# Designing a nanobody against a Pseudomonas DUF7716 protein

The target is a DUF7716 domain-containing protein from Pseudomonas, possibly just one domain of it.

Target sequence: MLMSKINTKESTTIASVIEAVQSGSVNIDDLCVYAEEDVDDISLELICYLDEYPTVSGDIEVFSDFVVSNNLELVYYGQQFKDVVINVLSQKKSASLEEVLSALNYYLENDDFLEVN

Starting nanobody, numbered sequentially rather than by an antibody scheme: QVQLQESGGGLVQTGGSLRLSCKASGRTSRLKIMAWSRQAPGKQREFVASIILKDGSTYYSGSVKGRFTVSRDNAKETVYLQMNDLKPEDSAVYYCAALKFRYSLSENSRSAYWGRGTQVTVSS

Folding the sequences together gives this model.
């Protein structure tokens, strides 16, 4: 069921987040994607969490208590994640999770949207 | 994943100049910002200068503005810190940092890669 609710501060997967953004069942504009380790590329199976952006006070980043307590690493800004997913769908409505994932990793590498088909 | 290697530190007299280099290796295409920080004995690490790799925009702390220049080569794998008109209070270990995300550096940041540092000593 693609309509499962994704809650902040609860484990999920990149695949589930993609599906939730595609369906509009979550709005991640004001959230970030965190993982238990720093990764260069995300995978569909990567366990992740949605939580708030860090705040900046002077030169200091302040992450939420949840992120700090669980030693989580920022792996994607929610605004960019959503922008990539929407961009892929605007090019190809039938895009697979793997095609969306490829575009997400391409964006991290290139600061640009992948051309699909 | 990313390794940073600083060089160019040393002993210099007041009023002198030094040029530090920081070479990034590994998966560098994901880096967005490179920066310099420094730490003098008994003091907290402080921001010195940064450069946004995509557009070359630079930022400086007030204590070094006008005397220090951060720059990069075309490959975005090396950044430099040109330090002119050096003063004894500039003596510190200088650290290179690289970031995958655009926000302020923090000495406790878990999202930054740090080099091992290079010593700069400015004598009277």
């Amino acid at each position: 069921m693609l309509m499962s609710k994704i809650n902040t501060k609860e484990s999920t997967t990149i695949a589930s987040v993609i599906e939730a953004v595609q369906s509009g069942s979550v709005n991640i504009d004001d959230l970030c994607v965190y993982a238990e380790e720093d990764v260069d590329d995300i995978s569909l199976e990567l366990i992740c969490y949605l939580d708030e952006y860090p705040t900046v006070s002077g030169d200091i980043e302040v992450f939420s208590d949840f992120v700090v307590s669980n030693n989580l690493e920022l792996v994607y800004y929610g605004q960019q994640f959503k922008d990539v997913v929407i961009n892929v769908l605007s090019q190809k409505k039938s895009a697979s999770l793997e095609e969306v994932l490829s575009a997400l990793n391409y964006y991290l590498e290139n600061d640009d949207f992948l051309e699909v088909n | 994943q990313v390794q940073l290697q600083e060089s160019g530190g040393g002993l210099v007299q007041t009023g002198g100049s030094l040029r530090l280099s920081c070479k990034a290796s590994g998966r560098t295409s994901r880096l967005k910002i490179m920066a310099w920080s420094r730490q003098a004995p008994g003091k907290q690490r402080e921001f010195v200068a940064s450069i946004i790799l995509k557009d070359g925009s630079t930022y400086y702390s007030g204590s070094v503005k006008g005397r220090f220049t951060v720059s990069r080569d075309n490959a975005k794998e090396t950044v430099y810190l040109q330090m002119n008109d050096l003063k004894p209070e500039d003596s510190a270990v200088y650290y290179c940092a690289a970031l995958k995300f655009r926000y302020s550096l923090s000495e406790n940041s878990r999202s930054a890669y740090w080099g091992r540092g290079t010593q700069v000593t400015v004598s009277s």

Every structure and binding outcome described here is a computational prediction, not a measurement.

## The CDR3 loop and its neighbours

What do K100T, F101L and S104T do in the binder's CDR3?

Prediction: The design ranks lower than the start, which is kept. Binder K100 forms a salt bridge with target D38, F101 rests against target L74, V75 and Y77, and S104 only grazes target E61. The variant has no reliable pose. Losing the charge or the ring could be responsible, but the swaps are not separated.

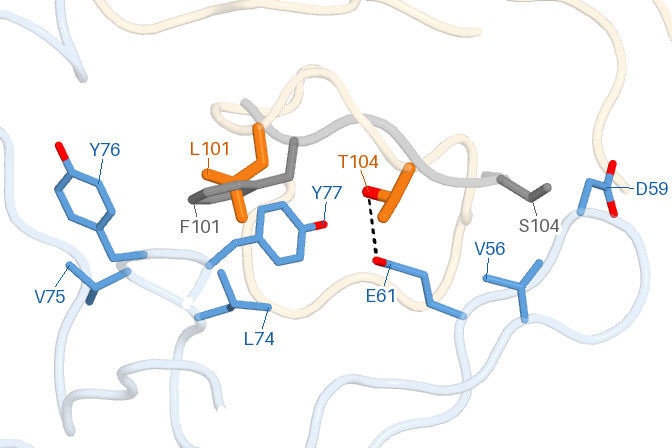
F101L and S104T near target E61, L74, V75 and Y77, with old side chains gray, new ones orange and target residues blue. Throughout, dashed lines are the polar contacts of just the one model drawn; the text follows the consensus of the predictions, so the two can differ.

How does R30W in CDR1 fare alongside K100I and F101Y?

Prediction: It comes out behind, so the start stays. Binder R30 pairs with target D41 and hydrogen-bonds to the backbone of target D40 and L108. Neither tryptophan at 30 nor isoleucine at 100 can form a salt bridge, a plausible cost on this acidic surface. With no trustworthy pose, the added hydroxyl at 101 cannot be judged.

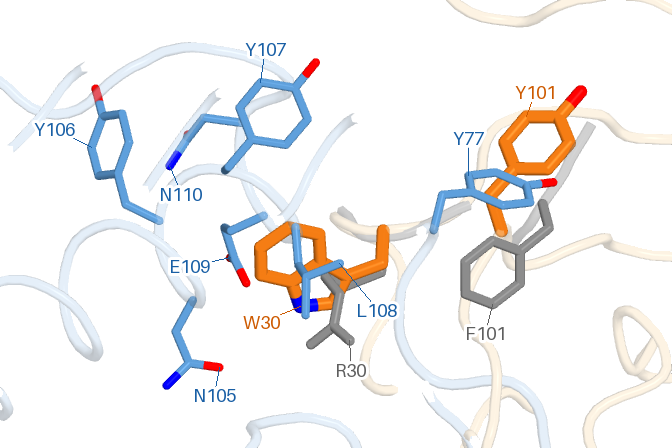
R30W and F101Y, laid onto the earlier pose, near target Y77, L108 and E109.

What happens with R102Y, Y103G and S104L in CDR3?

Prediction: Predicted affinity rises, and this becomes the best design so far. Binder R102 bonded to target Y77 through its backbone, while Y102 lies against target D111 and hydrogen-bonds to it. Position 103 stays marginal. L104 reaches target V56, I60 and E61, adding a backbone hydrogen bond to E61.

Nearby, binder L105 gains a backbone-to-backbone bond with E61 and binder E107 meets I60, though binder S109 loses its bond to E61. Leucine's fit against nonpolar side chains may help, but the three swaps share the credit.

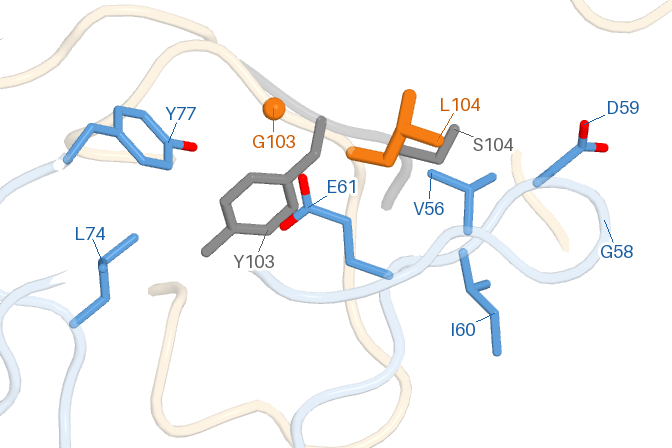
S104L and Y103G near target V56, I60, E61 and Y77.

What follows from I52A in CDR2 with L104S and A112V in CDR3?

Prediction: The design ranks far lower and is dropped. Binder I52 and A112 have no consistent target contact, while L104 covers target V56 and I60, which serine is too small and polar to do. No dependable pose emerges. Since the start holds a pose with serine here, the other swaps or the altered loop probably matter too.

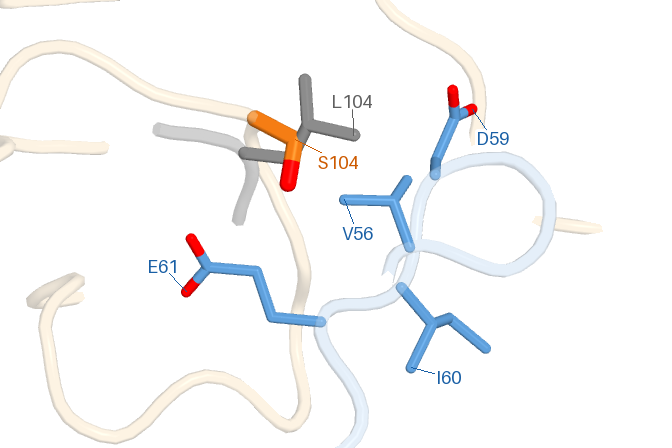
L104S near target V56, D59, I60 and E61.

How do S29T in CDR1 and Y102N and E107D in CDR3 compare with the best design so far?

Prediction: Predicted affinity falls sharply, and the swaps are discarded. Binder S29 hydrogen-bonds to target E109, Y102 engages target D111, and E107 touches target I60. Threonine adds a branch, while asparagine and aspartate shorten the reach. Any of these might disturb the fit, but the new pose is too uncertain to say which.

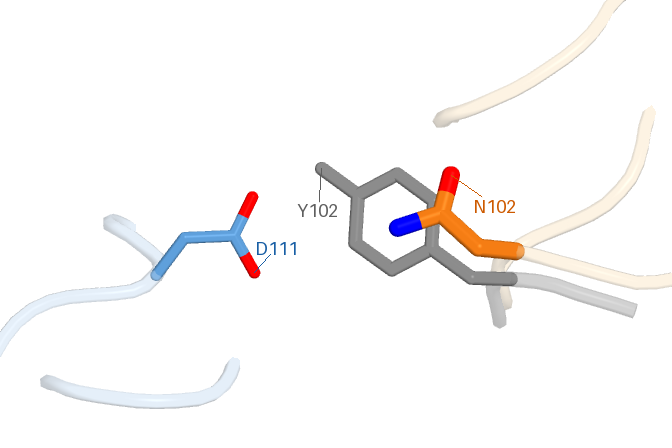
Y102N near target D111.

What about K32N in CDR1 with K100D and S106H in CDR3?

Prediction: This design comes out far behind and is set aside, with no credible pose. Binder K32 and K100 pair with target D111 and D38, and bond to the backbone of target L108 and V39, respectively. Binder S106 bonds to the backbone of target E61 beside F63. Removing both positive charges and placing an acid near D38 probably hurts, and histidine may crowd position 106.

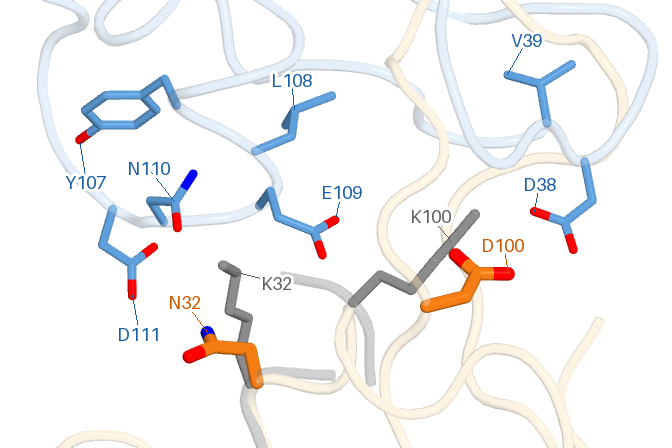
K32N and K100D, laid onto the earlier pose, near target D38, V39, L108 and D111.

## CDR1 and the acidic surface

What does R27Y do on its own in CDR1?

Prediction: The design ranks higher and becomes the best design so far. Binder R27 lies against target D40 and forms salt bridges with target D41 and E109. Tyrosine keeps the D40 contact and hydrogen-bonds to E109. A positive charge thus seems dispensable here, although the contacts do not explain the gain.

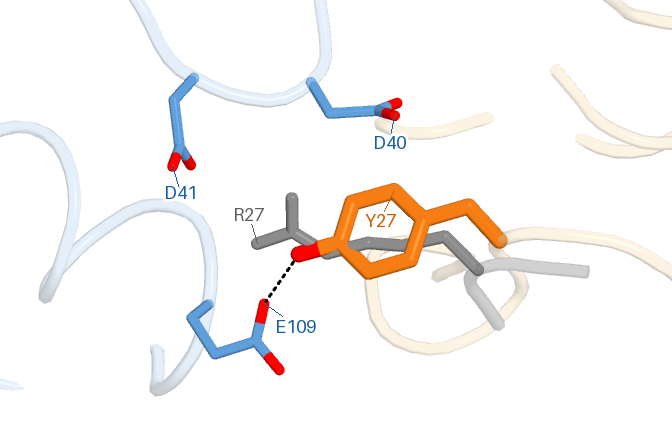
R27Y near target D40, D41 and E109.

Where do R30P in CDR1 and K100I and S106K in CDR3 leave the design?

Prediction: Predicted affinity decreases greatly, so Y27 carries forward without them. Binder R30 now pairs with both target D41 and E109, K100 with D38, and S106 sits by target E61 and F63. The variant finds no convincing pose. Proline and isoleucine remove charges, proline also constrains the backbone, and a lysine at 106 evidently does not compensate.

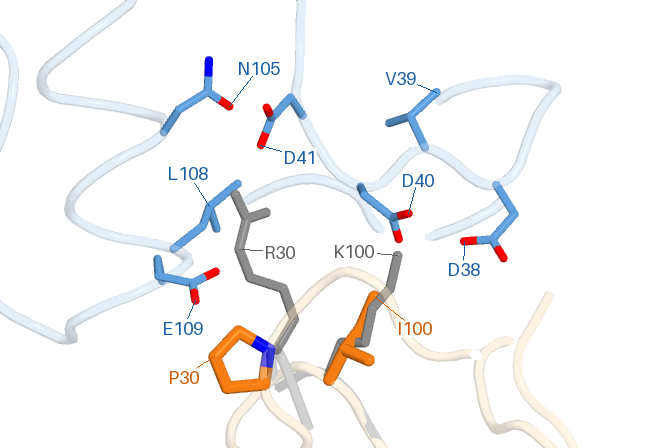
R30P and K100I, laid onto the earlier pose, near target D38, D40, D41 and E109.

What is the effect of S29R in CDR1 with G103Y and L104S in CDR3?

Prediction: The design ranks lower and is not kept. Binder R29 replaces serine's hydrogen bond with salt bridges to target D41 and E109, but binder Y27 and R30 lose their polar links to E109. Y103 makes no lasting contact, and S104 gives up leucine's hold on target V56, D59, I60 and E61.

Binder F47 also leaves D59, while binder K32 gains a bond to the backbone of E109 and binder R110 reaches target F63 and L72. The new contacts apparently fail to offset the losses.

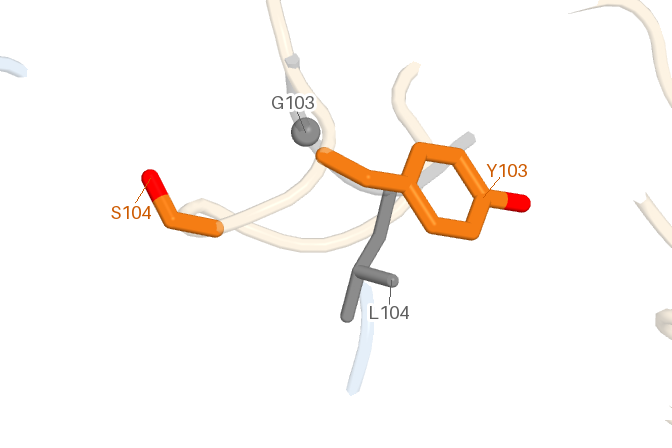
L104S and G103Y, with the old binder laid onto the new pose and no target residue close enough to draw.

How does the binder take R30F in CDR1 with Y102V and L104F in CDR3?

Prediction: It falls far behind, leaving the best design so far unchanged. Phenylalanine cannot reproduce binder R30's salt bridges. Y102 bonds to target D111 and, through its backbone, to Y77, and valine lacks its hydroxyl and reach. A ring at 104 might fit target V56 and I60 less well than leucine, but no reliable pose is available to check.

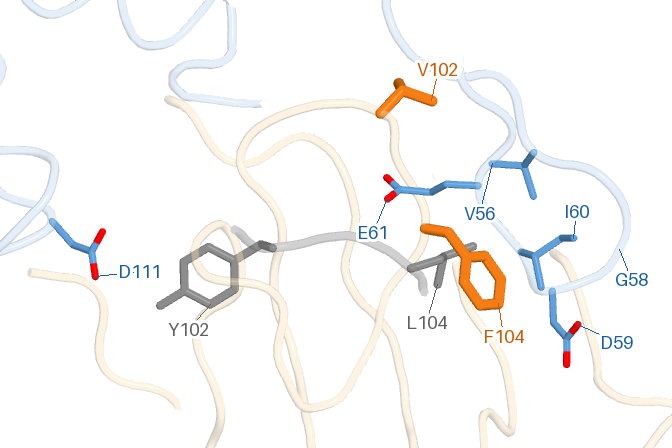
L104F and Y102V near target V56, I60, E61 and D111.

What does S29R do by itself?

Prediction: Predicted affinity falls steeply, and serine stays. Binder S29's hydrogen bond to target E109 gives way to an unresolved pose. Arginine can reach the target's acids, as it did alongside G103Y and L104S, yet both designs lose ground. It may compete with neighbouring binder R30 for the same partners.

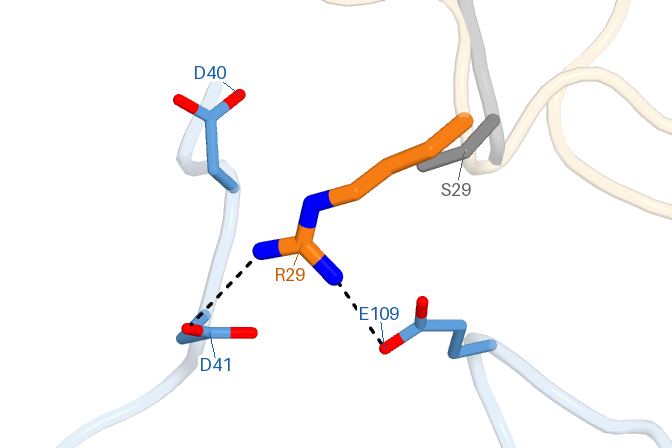
S29R near target D40, D41 and E109.

## Aromatic and arginine contacts

What comes of F101Q, S109F and Y113K in CDR3?

Prediction: The design ranks much lower and is dropped. Binder F101 lies against target L74, V75 and Y77, S109 against F63, and Y113 hydrogen-bonds to target D38. The variant cannot be placed with confidence. Flexible, polar glutamine may suit the nonpolar patch poorly, though added bulk at 109 or the lost ring at 113 could matter as much.

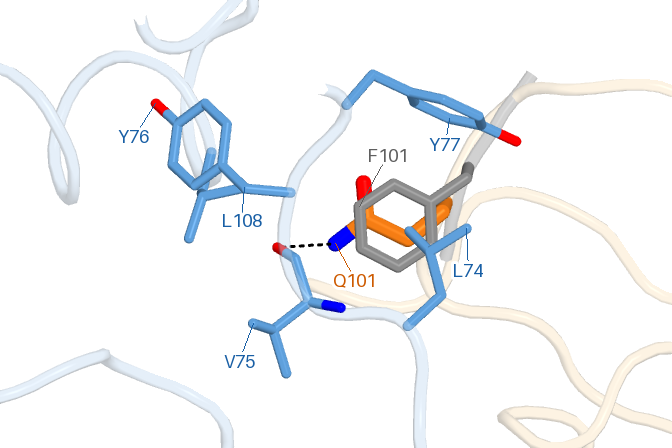
F101Q near target L74, V75 and Y77.

How does R30L alone fare in CDR1?

Prediction: It comes out well behind, with no dependable pose, so arginine remains. Leucine could in principle mimic binder R30's packing on target L108 and E109, but not its salt bridges or its bond to the backbone of target D40. This isolated swap suggests that arginine's long, charged side chain matters, consistent with the earlier designs that replaced it.

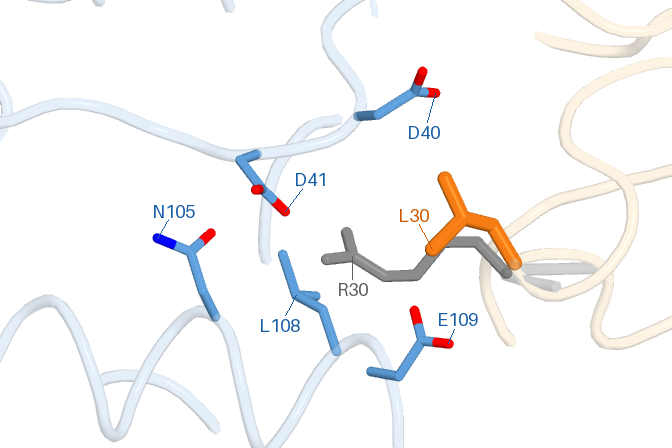
R30L, laid onto the earlier pose, near target D40, D41, L108 and E109.

And Y113N alone, at the end of CDR3?

Prediction: Predicted affinity decreases, and tyrosine is retained. Binder Y113 both touches and hydrogen-bonds to target D38, whereas asparagine makes no sustained contact, probably because it is too short. Binder R110 and S111 gain contacts with target E73, while S111 leaves target F63.

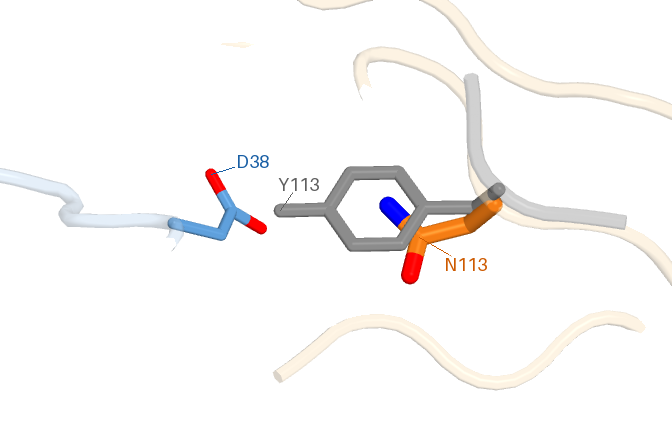
Y113N near target D38.

What results from Y27R in CDR1 with F101H and S111N in CDR3?

Prediction: Predicted affinity increases, making this the best design so far. Binder R27 regains its salt bridges with target D41 and E109. H101 keeps a ring against target L74, V75 and Y77 and adds a hydrogen bond to the backbone of L74. Binder N111 also bonds to that backbone while keeping serine's contact with target F63.

Because tyrosine ranked above arginine at 27 when tested alone, the CDR3 pair is the likelier source of the gain, though neither swap is isolated.

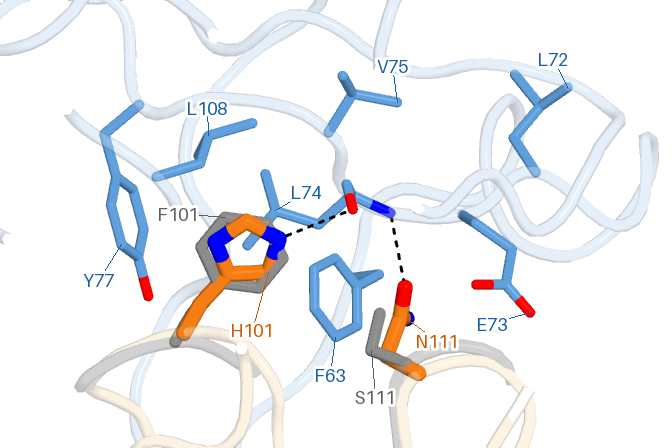
F101H and S111N near target F63, L74, V75 and Y77.

What do R30V in CDR1 and N108S and R110K in CDR3 change?

Prediction: The design ranks far lower, lacks a credible pose and is discarded. Binder N108 touches target V68, and R110 bonds to the backbone of target E36 and N71. Serine is shorter, and lysine offers fewer hydrogen-bond donors. Still, losing binder R30's grip on target D41 and E109 could explain the result by itself.

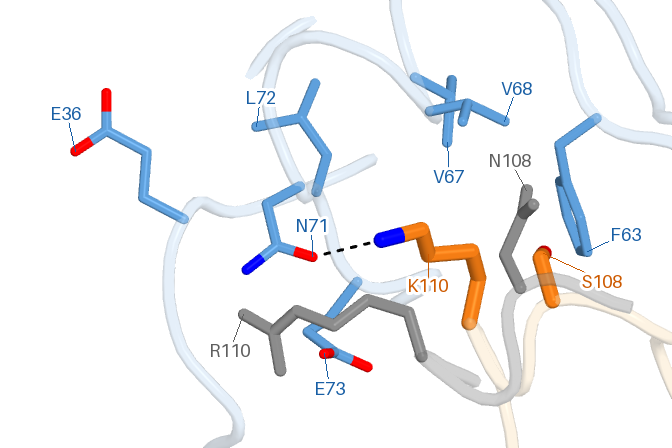
R110K and N108S near target E36, V68, N71 and E73.

## The interface as a whole

The best design overall carries F101H, R102Y, Y103G, S104L and S111N, with arginine restored at 27. It ranks far higher than the start and has a confidently predicted interface.

Final nanobody: QVQLQESGGGLVQTGGSLRLSCKASGRTSRLKIMAWSRQAPGKQREFVASIILKDGSTYYSGSVKGRFTVSRDNAKETVYLQMNDLKPEDSAVYYCAALKHYGLLSENSRNAYWGRGTQVTVSS

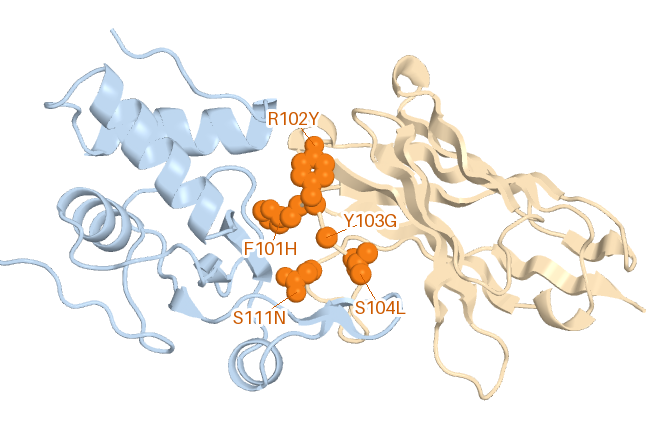
The final complex, with the target pale blue, the binder pale orange and side chains that differ from the start as orange spheres.

What does this target want from a binder?

The predictions favor positive charge at particular sites: binder R30 against target D41 and E109, and, on evidence from combined swaps, K32 against D111 and K100 against D38. Position 27 accepts arginine or tyrosine, while 29 does better as serine than arginine.

In CDR3, they favor tyrosines long enough to reach the target's acids, Y102 for D111 and Y113 for D38. Leucine at 104 covers target V56 and I60 as the loop's backbone bonds to E61. Histidine at 101 and asparagine at 111 combine packing with hydrogen bonds to the backbone of target L74.

The predictions weigh most clearly against a nonpolar residue at 30, arginine at 29 and a short side chain at 113. Removing the lysines or shrinking 102 and 104 also looks unfavorable, though those swaps appear only in combination.